# Fitting an antibody to a mixed-charge site on a Vibrio cholerae ASCH domain

How can an antibody cover a surface where acidic, basic and nonpolar side chains lie close together? Burying a charge costs it its water, while covering a nonpolar patch takes a close fit. This site on an ASCH domain-containing protein from Vibrio cholerae poses both problems. All structures here are predicted, and every verdict on binding is computed from them rather than measured.

Target sequence: DLLLRGEKRASCSLEYWYSQKGELMPQVGHLQVVTNWDGKPICIIEITSVSKCQYNQVSEDFAASEGEGDKSLAWWQEAHRNFFSRECHELGIEFREDMLLVLEHFKVVYH

Starting antibody Fv: VH: QVQLVQSGAEVKKPGASVKVSCKASGYTSDDFWIHWVRQAPGQGLEWIGKIYVYDGDTHFNQKFEDRATLTVDRSTSTVYMELSSLRSEDTAVYYCAKRDEDHRSYWGQGTTVTVSS VL: DIQMTQSPSSLSASVGDRVTITCRTSGNVYGLLAWYQQKPGKAPKLLIYNANFLADAVPSRFSGSGSGTDYTLTISSLQPEDFATYYCQHYYGNPGTFGGGTKVEIK

Here is the predicted structure of the unmutated complex.
């Protein structure tokens, strides 16, 4: 897993979930249990930063910190455009490139 | 305050190599790219490549792939650019640069490399 | 490799003029394009990132626009301190390249 190898150190989500669907905003210092698709715990992470920016303002540094693909901004944009478009469709809203994202960094503190 | 400080000027003969350092300070994590850009006298900017400080992953301009090497020492926050098989055309000012998530750019002061016989 | 064509290579304008500089790419760069200002003897300074976002501490008279293969830097009211050379740079994939530059001279 990219997470356990230290290659994935950030994640992002639509701010819509927190503002419109009542999800709890991630907070610096919070611990989270990460599970595999069978629901088995694999590690605990600690949130080290939380910020917001529009999808079209994401930096090449953040894209690389997610550790996916070739770590380029171009790869990140394509993958996340596809992901967020599907998510927006399921939510009954239209994806826009100026939609606000919540960006978070984290570290593995136990596994 | 983010700061990039480069090593001093170099004079080299054709065929030699040069290694320029760029020490980064004033940031809180290693999650950023350092870019290398050069500018020959009277000419425009030329991108050489970039390195991700956290893990040393690199991307290069195809023109330089065979001759350029980028490395990082995370313990000292210092990035190195080495250019081998130098030619007179490699005479230029070499810059390291970073774009912050605050949407500012930070550039080193530049390192003049002169290649002459 | 994506080629960059920046035009014009130079221009002269008066204080207060609207100045437009263009950058055309040989392939789509998907808005992954920045504009830099460079004054003689100095390192470049970022003006615009991701095509149309103003960098921090940059005066609002600078703006960027464009998509696909055609991008524009506009200075809405040229000031004396805007005498400089301007470069576009794409960063779609590898490599990221710079345009040839546009020298802006104040009449």
């Amino acid at each position: 897993d990219l997470l356990l190898r230290g290659e994935k150190r950030a994640s992002c989500s639509l701010e819509y979930w927190y503002s419109q669907k009542g999800e709890l905003m991630p907070q610096v210092g919070h611990l989270q249990v990460v599970t595999n698709w069978d629901g088995k715990p694999i590690c605990i992470i600690e949130i080290t930063s939380v910020s917001k920016c529009q999808y079209n303002q994401v930096s090449e540094d953040f894209a690389a910190s997610e550790g996916e693909g070739d770590k380029s901004l171009a790869w990140w944009q394509e993958a996340h455009r596809n992901f967020f478009s599907r998510e927006c469709h399921e939510l009954g809203i239209e994806f826009r490139e100026d939609m606000l994202l919540v960006l978070e960094h984290f570290k593995v503190v136990y596994h | 305050q983010v700061q990039l400080v480069q090593s001093g000027a170099e004079v080299k003969k054709p065929g030699a190599s040069v290694k320029v350092s760029c020490k980064a300070s004033g940031y809180t994590s290693d999650d950023f790219w350092i870019h290398w850009v050069r500018q020959a006298p009277g000419q425009g900017l030329e991108w050489i490549g970039k390195i991700y400080v956290y893990d040393g992953d690199t991307h290069f301009n195809q023109k330089f792939e065979d001759r350029a090497t980028l490395t990082v020492d995370r313990s000292t926050s210092t990035v190195y650019m080495e250019l081998s098989s130098l030619r007179s055309e490699d005479t230029a000012v070499y810059y390291c640069a970073k774009r912050d998530e605050d949407h500012r750019s930070y550039w080193g002061q530049g390192t003049t490399v002169t290649v002459s016989s | 490799d994506i080629q960059m064509t920046q035009s014009p290579s130079s221009l002269s304008a008066s204080v207060g003029d609207r100045v437009t500089i263009t950058c055309r790419t040989s392939g789509n760069v998907y808005g992954l394009l920045a504009w830099y200002q460079q004054k003689p003897g100095k390192a470049p300074k970022l003006l615009i990132y991701n095509a149309n976002f103003l960098a921090d501490a940059v005066p609002s008279r600078f703006s960027g626009s464009g998509s696909g293969t055609d991008y524009t830097l506009t200075i809405s009211s040229l000031q004396p301190e805007d005498f400089a050379t301007y470069y576009c740079q794409h960063y779609y994939g590898n490599p990221g390249t710079f345009g040839g530059g546009t020298k802006v001279e104040i009449k």

HC and LC mark the binder's heavy and light chains, each numbered sequentially, and residues without either label belong to the target. Each mutant is made from and compared with the working design, the best one so far.

## The HC CDR2 loop

Does HC Y52M weaken predicted binding? Yes, greatly. The tyrosine rests against the target's A64 and hydrogen-bonds to the backbone of S65. Methionine is flexible and has neither ring nor hydroxyl, and the mutant finds no reliable position on the target. The likely inference is that a thin nonpolar chain cannot stand in for the aromatic one.

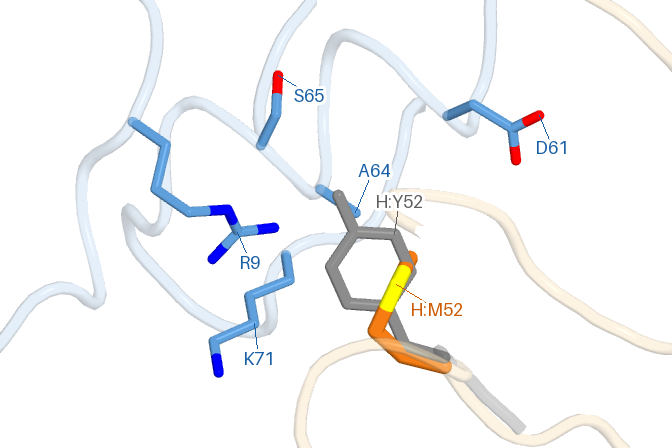
HC Y52M, with the old side chain in gray, the new one in orange, and target residues R9, D61, A64, S65 and K71 in blue. Only one of the repeated predictions is pictured each time, with dashes for its possible hydrogen bonds; the text counts only contacts that most of the models share.

Does HC Y52W/Y54A/R99Y bring about stronger predicted binding? No, binding is expected to weaken. Besides enlarging the ring beside A64, the mutant gives up HC Y54, which lies against R9 and hydrogen-bonds to the G6 backbone, and HC R99, which forms a salt bridge with E60. Its placement is uncertain, and the loss cannot be assigned to any one replacement.

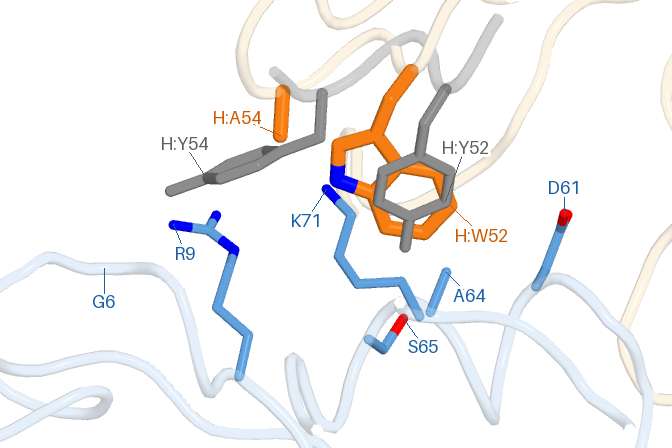
HC Y52W/Y54A beside target residues G6, R9, D61, A64, S65 and K71.

Does HC Y52N leave modelled binding unchanged? No, it falls sharply, and no dependable complex emerges. Asparagine can form hydrogen bonds, but it is probably too short to reach the S65 backbone or cover A64 as tyrosine does. Together with the methionine result, this suggests that the position needs a broad, rigid side chain.

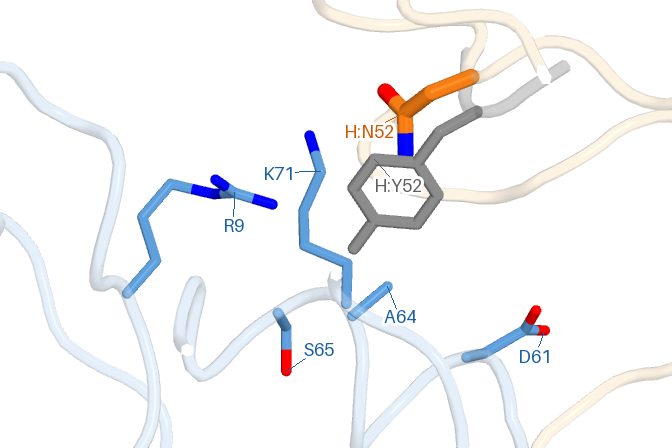
HC Y52N, laid onto the earlier design's pose, with target residues R9, D61, A64, S65 and K71.

## The LC framework and HC CDR1

Would LC Y49P be expected to bind the target any differently from the working design? No, essentially no differently. This framework tyrosine hydrogen-bonds to Q57, whereas proline makes no lasting contact. LC N50 also loses its bond to the N56 backbone, LC L32 trades A74 for Q77, and LC Y91 comes against L73. The new packing may offset the losses, so the bond to Q57 appears dispensable.

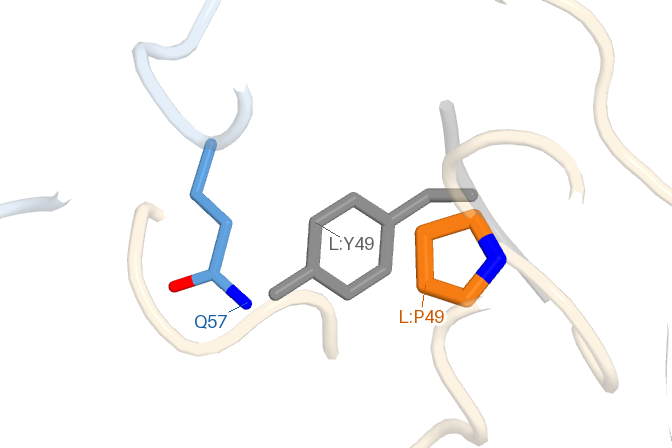
LC Y49P beside target residue Q57.

Is HC F32L predicted to make a stronger binder, a weaker binder, or no change? A weaker binder. The phenylalanine lies against D61, and with leucine the model cannot place the antibody securely. Both side chains are nonpolar, so shape is the likelier cause: a flat ring may suit this spot, or support the loop, better than a branched chain.

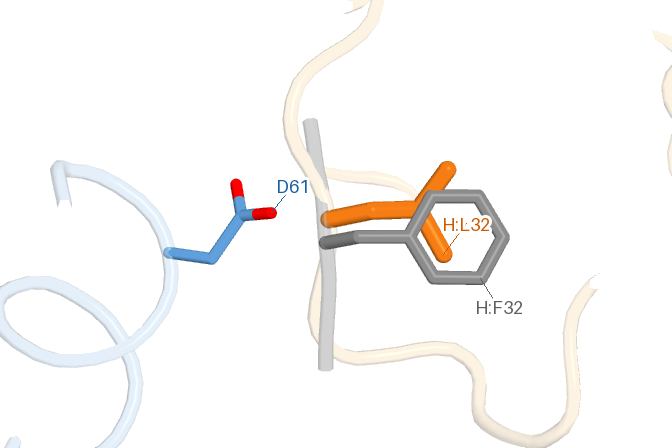
HC F32L beside target residue D61.

Does HC D31R/F32Y/W33V weaken predicted binding? No, it looks unaffected. HC R31 still lies against S65, but swaps the aspartate's salt bridge with R9 for packing against that like charge and a hydrogen bond to the G6 backbone. HC Y32 only grazes D61. HC V33 keeps the tryptophan's contact with E60 and its main-chain bond to D61, but loses the packing on D61 and A64 and the bond to the E60 backbone.

Nearby, HC Y52 exchanges its S65 bond for contact with K71, and HC Y54 moves from R9 toward R5 and E7. This rearrangement may compensate, but the working design stays as it is.

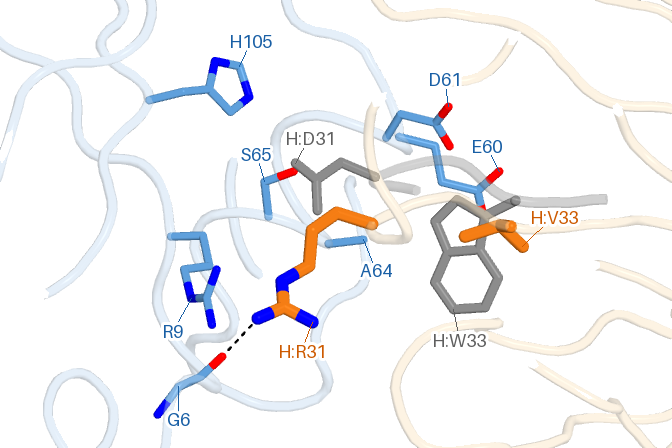
HC D31R/W33V with target residues G6, R9, E60, D61, A64, S65 and H105.

## Charged pairs and their neighbours

Does HC D55S/D57G/R99K yield stronger predicted binding? No, it is far weaker, with no trustworthy arrangement of the complex. HC D55 and HC D57 both pair with the target's K71, and neither serine nor glycine can balance that charge. Lysine at HC 99 stays positive but lacks the broad guanidinium group that meets E60. Leaving K71 without acidic partners is a plausible cause, though the replacements are not tested separately.

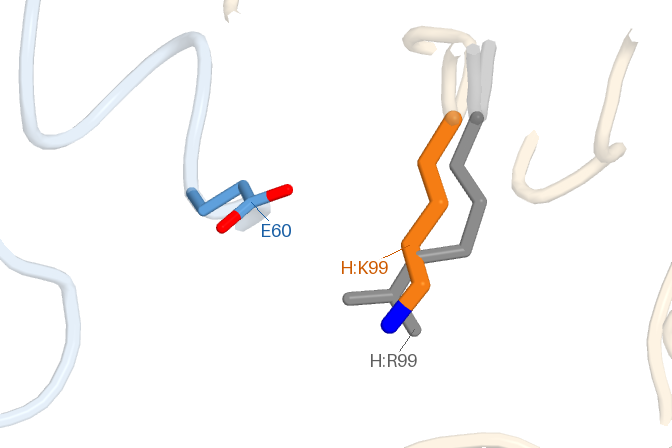
HC R99K beside target residue E60.

Does HC T28D/Y54A/D57E leave computed binding unchanged? No, it goes down, and the binding position becomes unclear. HC T28 has no regular contact to lose, and glutamate at HC 57 preserves the charge that pairs with K71. Alanine at HC 54, however, can neither cover R9 nor reach the G6 backbone. Y54A now appears in two mutants with weaker predictions, which makes it a suspect without isolating it.

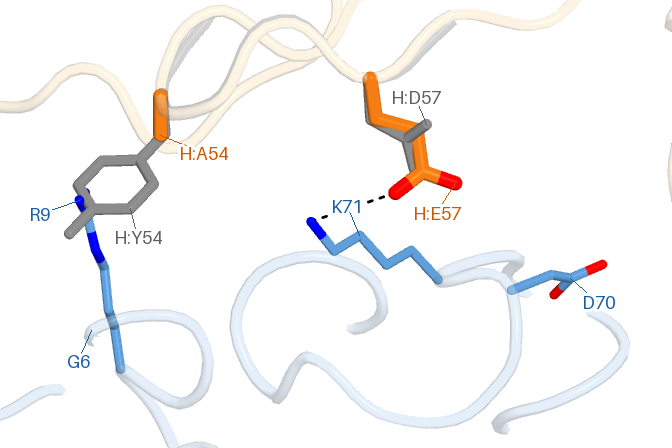
HC Y54A/D57E with target residues G6, R9, D70 and K71.

Would HC D31Q/F32H with LC L32I bind any differently in the model? Yes, more weakly. HC Q31 touches R9 and S65 but cannot form the aspartate's salt bridge, while HC H32 still meets D61. LC I32 keeps the leucine's contacts with L73 and A74 and adds Q77, and HC H103 gains contacts with S59 and the Q57 backbone.

The lost charge pair might matter, yet the mutant containing HC D31R loses it too without a predicted penalty. The contacts do not fully explain this result.

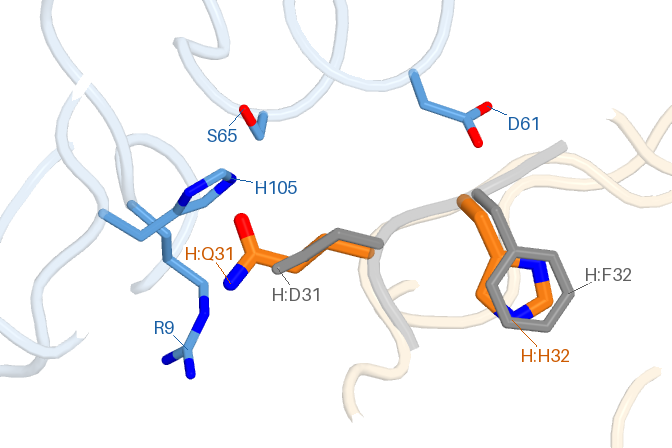
HC D31Q/F32H with target residues R9, D61, S65 and H105.

## The face from S59 to S65

Where does HC Y52W alone fall in the predictions: stronger binder, weaker binder, or no change? Stronger binder. Tryptophan gives up the tyrosine's hydrogen bond to the S65 backbone but spreads across D61, A64 and S65. Around it, HC D31 packs against R9, HC Y54 hydrogen-bonds to R9 and HC E101 meets F62, while HC H35 loses its bond to E60.

Broad aromatic coverage of this helix seems to count for more than the hydroxyl, which fits the results for methionine and asparagine. It also points to Y54A, R99Y or their combination with the tryptophan as the trouble in the earlier triple mutant. HC Y52W enters the working design.

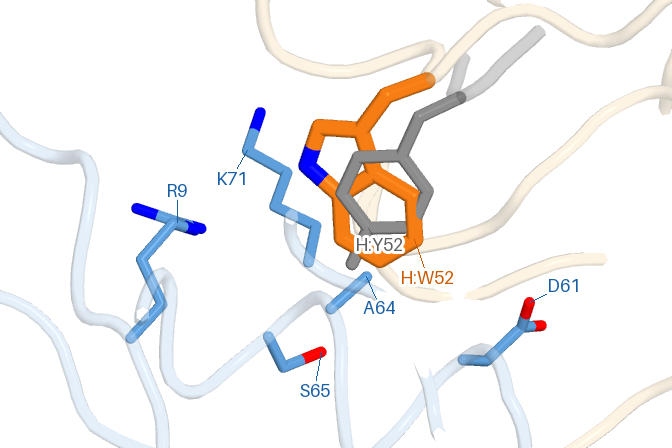
HC Y52W with target residues R9, D61, A64, S65 and K71.

Does HC K50Y/K98Q/H103Q weaken predicted binding? Yes, severely, and the model no longer settles on a position. HC K50 forms a salt bridge with E60, HC K98 just brushes D61, and HC H103 lies against S59 while bonding to the Q57 backbone. Removing positive charge opposite these acidic residues is a reasonable explanation, but the bulky tyrosine or the loss of the histidine could contribute.

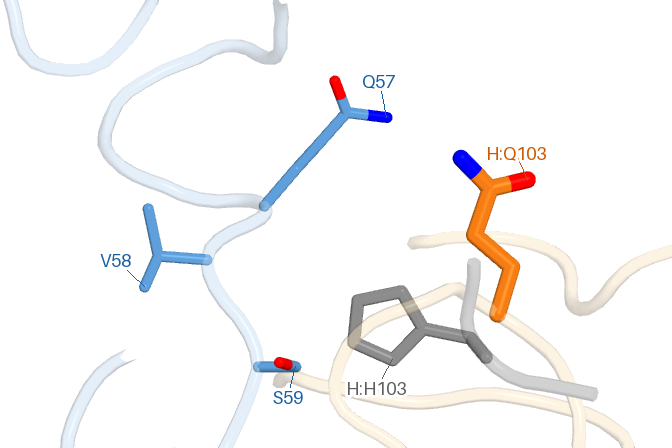
HC H103Q, laid onto the earlier design's pose, with target residues Q57, V58 and S59.

Does HC W52L/Y54D with LC F53L bring about stronger modelled binding? No, it weakens greatly, leaving no credible complex. The mutant removes the rings that cover D61, A64 and S65 (HC W52), R9 (HC Y54), and N56 and Q57 (LC F53). Aspartate could in principle pair with R9, but it does not rescue this combination. The result fits a preference for aromatic surfaces without showing which ring matters most.

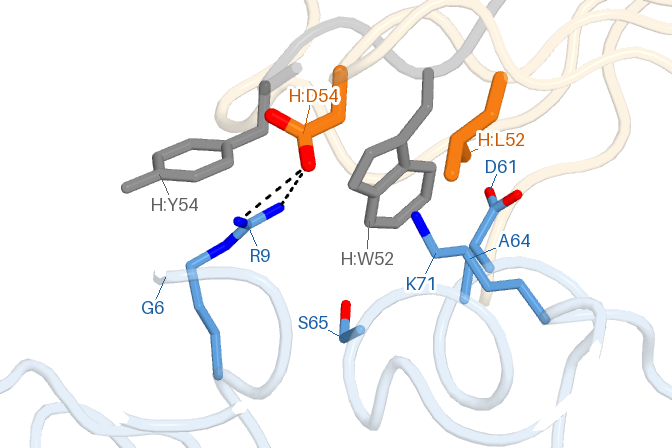
HC W52L/Y54D with target residues G6, R9, D61, A64, S65 and K71.

## Around K71, L73 and E60

Does HC I34M/D57E with LC A55G leave predicted binding unchanged? No, it goes up. In the working design, HC D57 meets K71 only through a salt bridge. The longer glutamate keeps that bridge and also lies against the lysine. HC 34 and LC 55 make no persistent target contact before or after, and LC Y91 loses touch with L73.

The glutamate's reach may help, although the other replacements could act through loop shape, and D57E also appears in the earlier HC T28D/Y54A/D57E mutant, which fares worse. All three replacements join the working design.

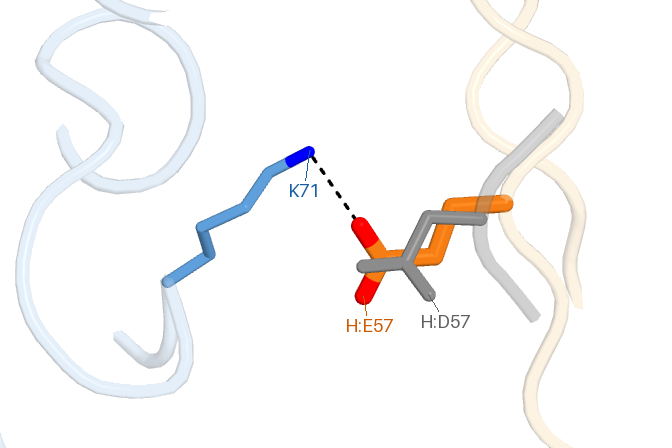
HC D57E beside target residue K71.

Would HC Y54G with LC L32V/N94R be expected to bind any differently? Yes, much more weakly. Glycine loses the tyrosine's packing and hydrogen bond with R9. The shorter LC V32 keeps L73 but no longer reaches A74. LC R94 rests against D70 without forming a salt bridge, giving up the asparagine's bond to that residue's backbone.

LC Y49 also leaves Q57. HC W33 and HC H35 gain hydrogen bonds at E60, and HC W33 touches K71, but these gains apparently cannot cover the losses. Once again, a mutant lacking HC Y54 fares poorly.

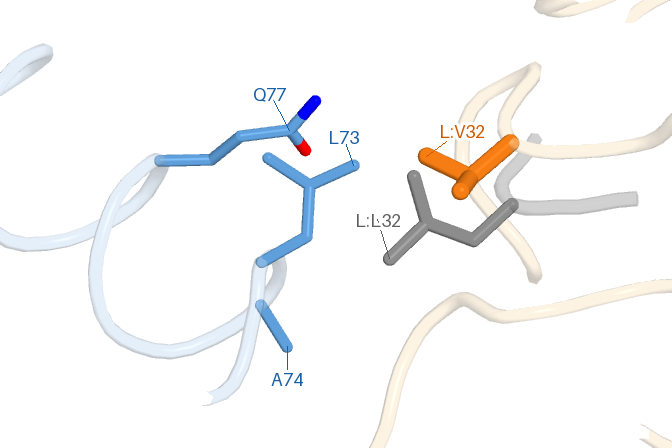
LC L32V with target residues L73, A74 and Q77.

Which describes HC H103N with LC P95T/G96R in the model: stronger binder, weaker binder, or no change? Stronger binder. LC G96 has no side chain to offer, whereas arginine there forms a salt bridge with E60. LC 95 stays out of steady contact as either proline or threonine. HC N103 keeps the histidine's bond to the Q57 backbone but leaves S59, while LC Y49 loses Q57 and LC N50 loses a bond to the V58 backbone.

The new charge pair is the most plausible source of the gain, though no mutant isolates it. All three replacements are kept.

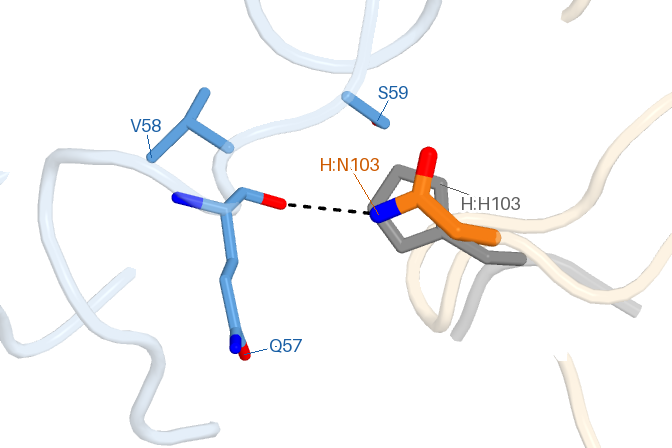
HC H103N with target residues Q57, V58 and S59.

## The whole interface

The best design overall carries HC I34M/Y52W/D57E/H103N and LC A55G/P95T/G96R. It is predicted to bind far more strongly than the starting antibody, and its interface is modelled with confidence.

Final sequence: VH: QVQLVQSGAEVKKPGASVKVSCKASGYTSDDFWMHWVRQAPGQGLEWIGKIWVYDGETHFNQKFEDRATLTVDRSTSTVYMELSSLRSEDTAVYYCAKRDEDNRSYWGQGTTVTVSS VL: DIQMTQSPSSLSASVGDRVTITCRTSGNVYGLLAWYQQKPGKAPKLLIYNANFLGDAVPSRFSGSGSGTDYTLTISSLQPEDFATYYCQHYYGNTRTFGGGTKVEIK

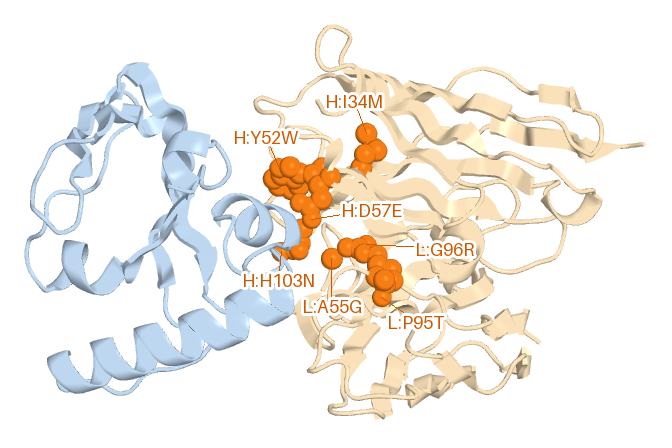
The final complex, with the target in pale blue, the binder in pale orange, and side chains that differ from the start as orange spheres.

The predictions favor aromatic cover over the helix bearing D61, A64 and S65. The clearest evidence is at HC 52, where tryptophan does best, with HC W33 packing alongside. They also favor keeping phenylalanine over leucine at HC 32, and tyrosine at HC 54 against R9, although that tyrosine is only ever replaced in combination.

Around this patch, the predictions favor complementary charges: acids at HC 55 and HC 57 for K71, aspartate at HC 31 for R9, and arginine at LC 96 for E60. HC K50 and HC R99 are not among the final model's steady contacts, but every mutant that replaces either fares worse.

At the edges, the favored design sets LC L32 against L73 and A74, LC F53 against N56 and Q57, and HC E101 against F62 and H105. Asparagines at HC 103, LC 50 and LC 94 hydrogen-bond to the target's backbone, while LC 49 appears tolerant of change. The predictions argue against nonaromatic side chains at HC 52, against shrinking HC 54, and against stripping charge from the side chains facing K71 or E60.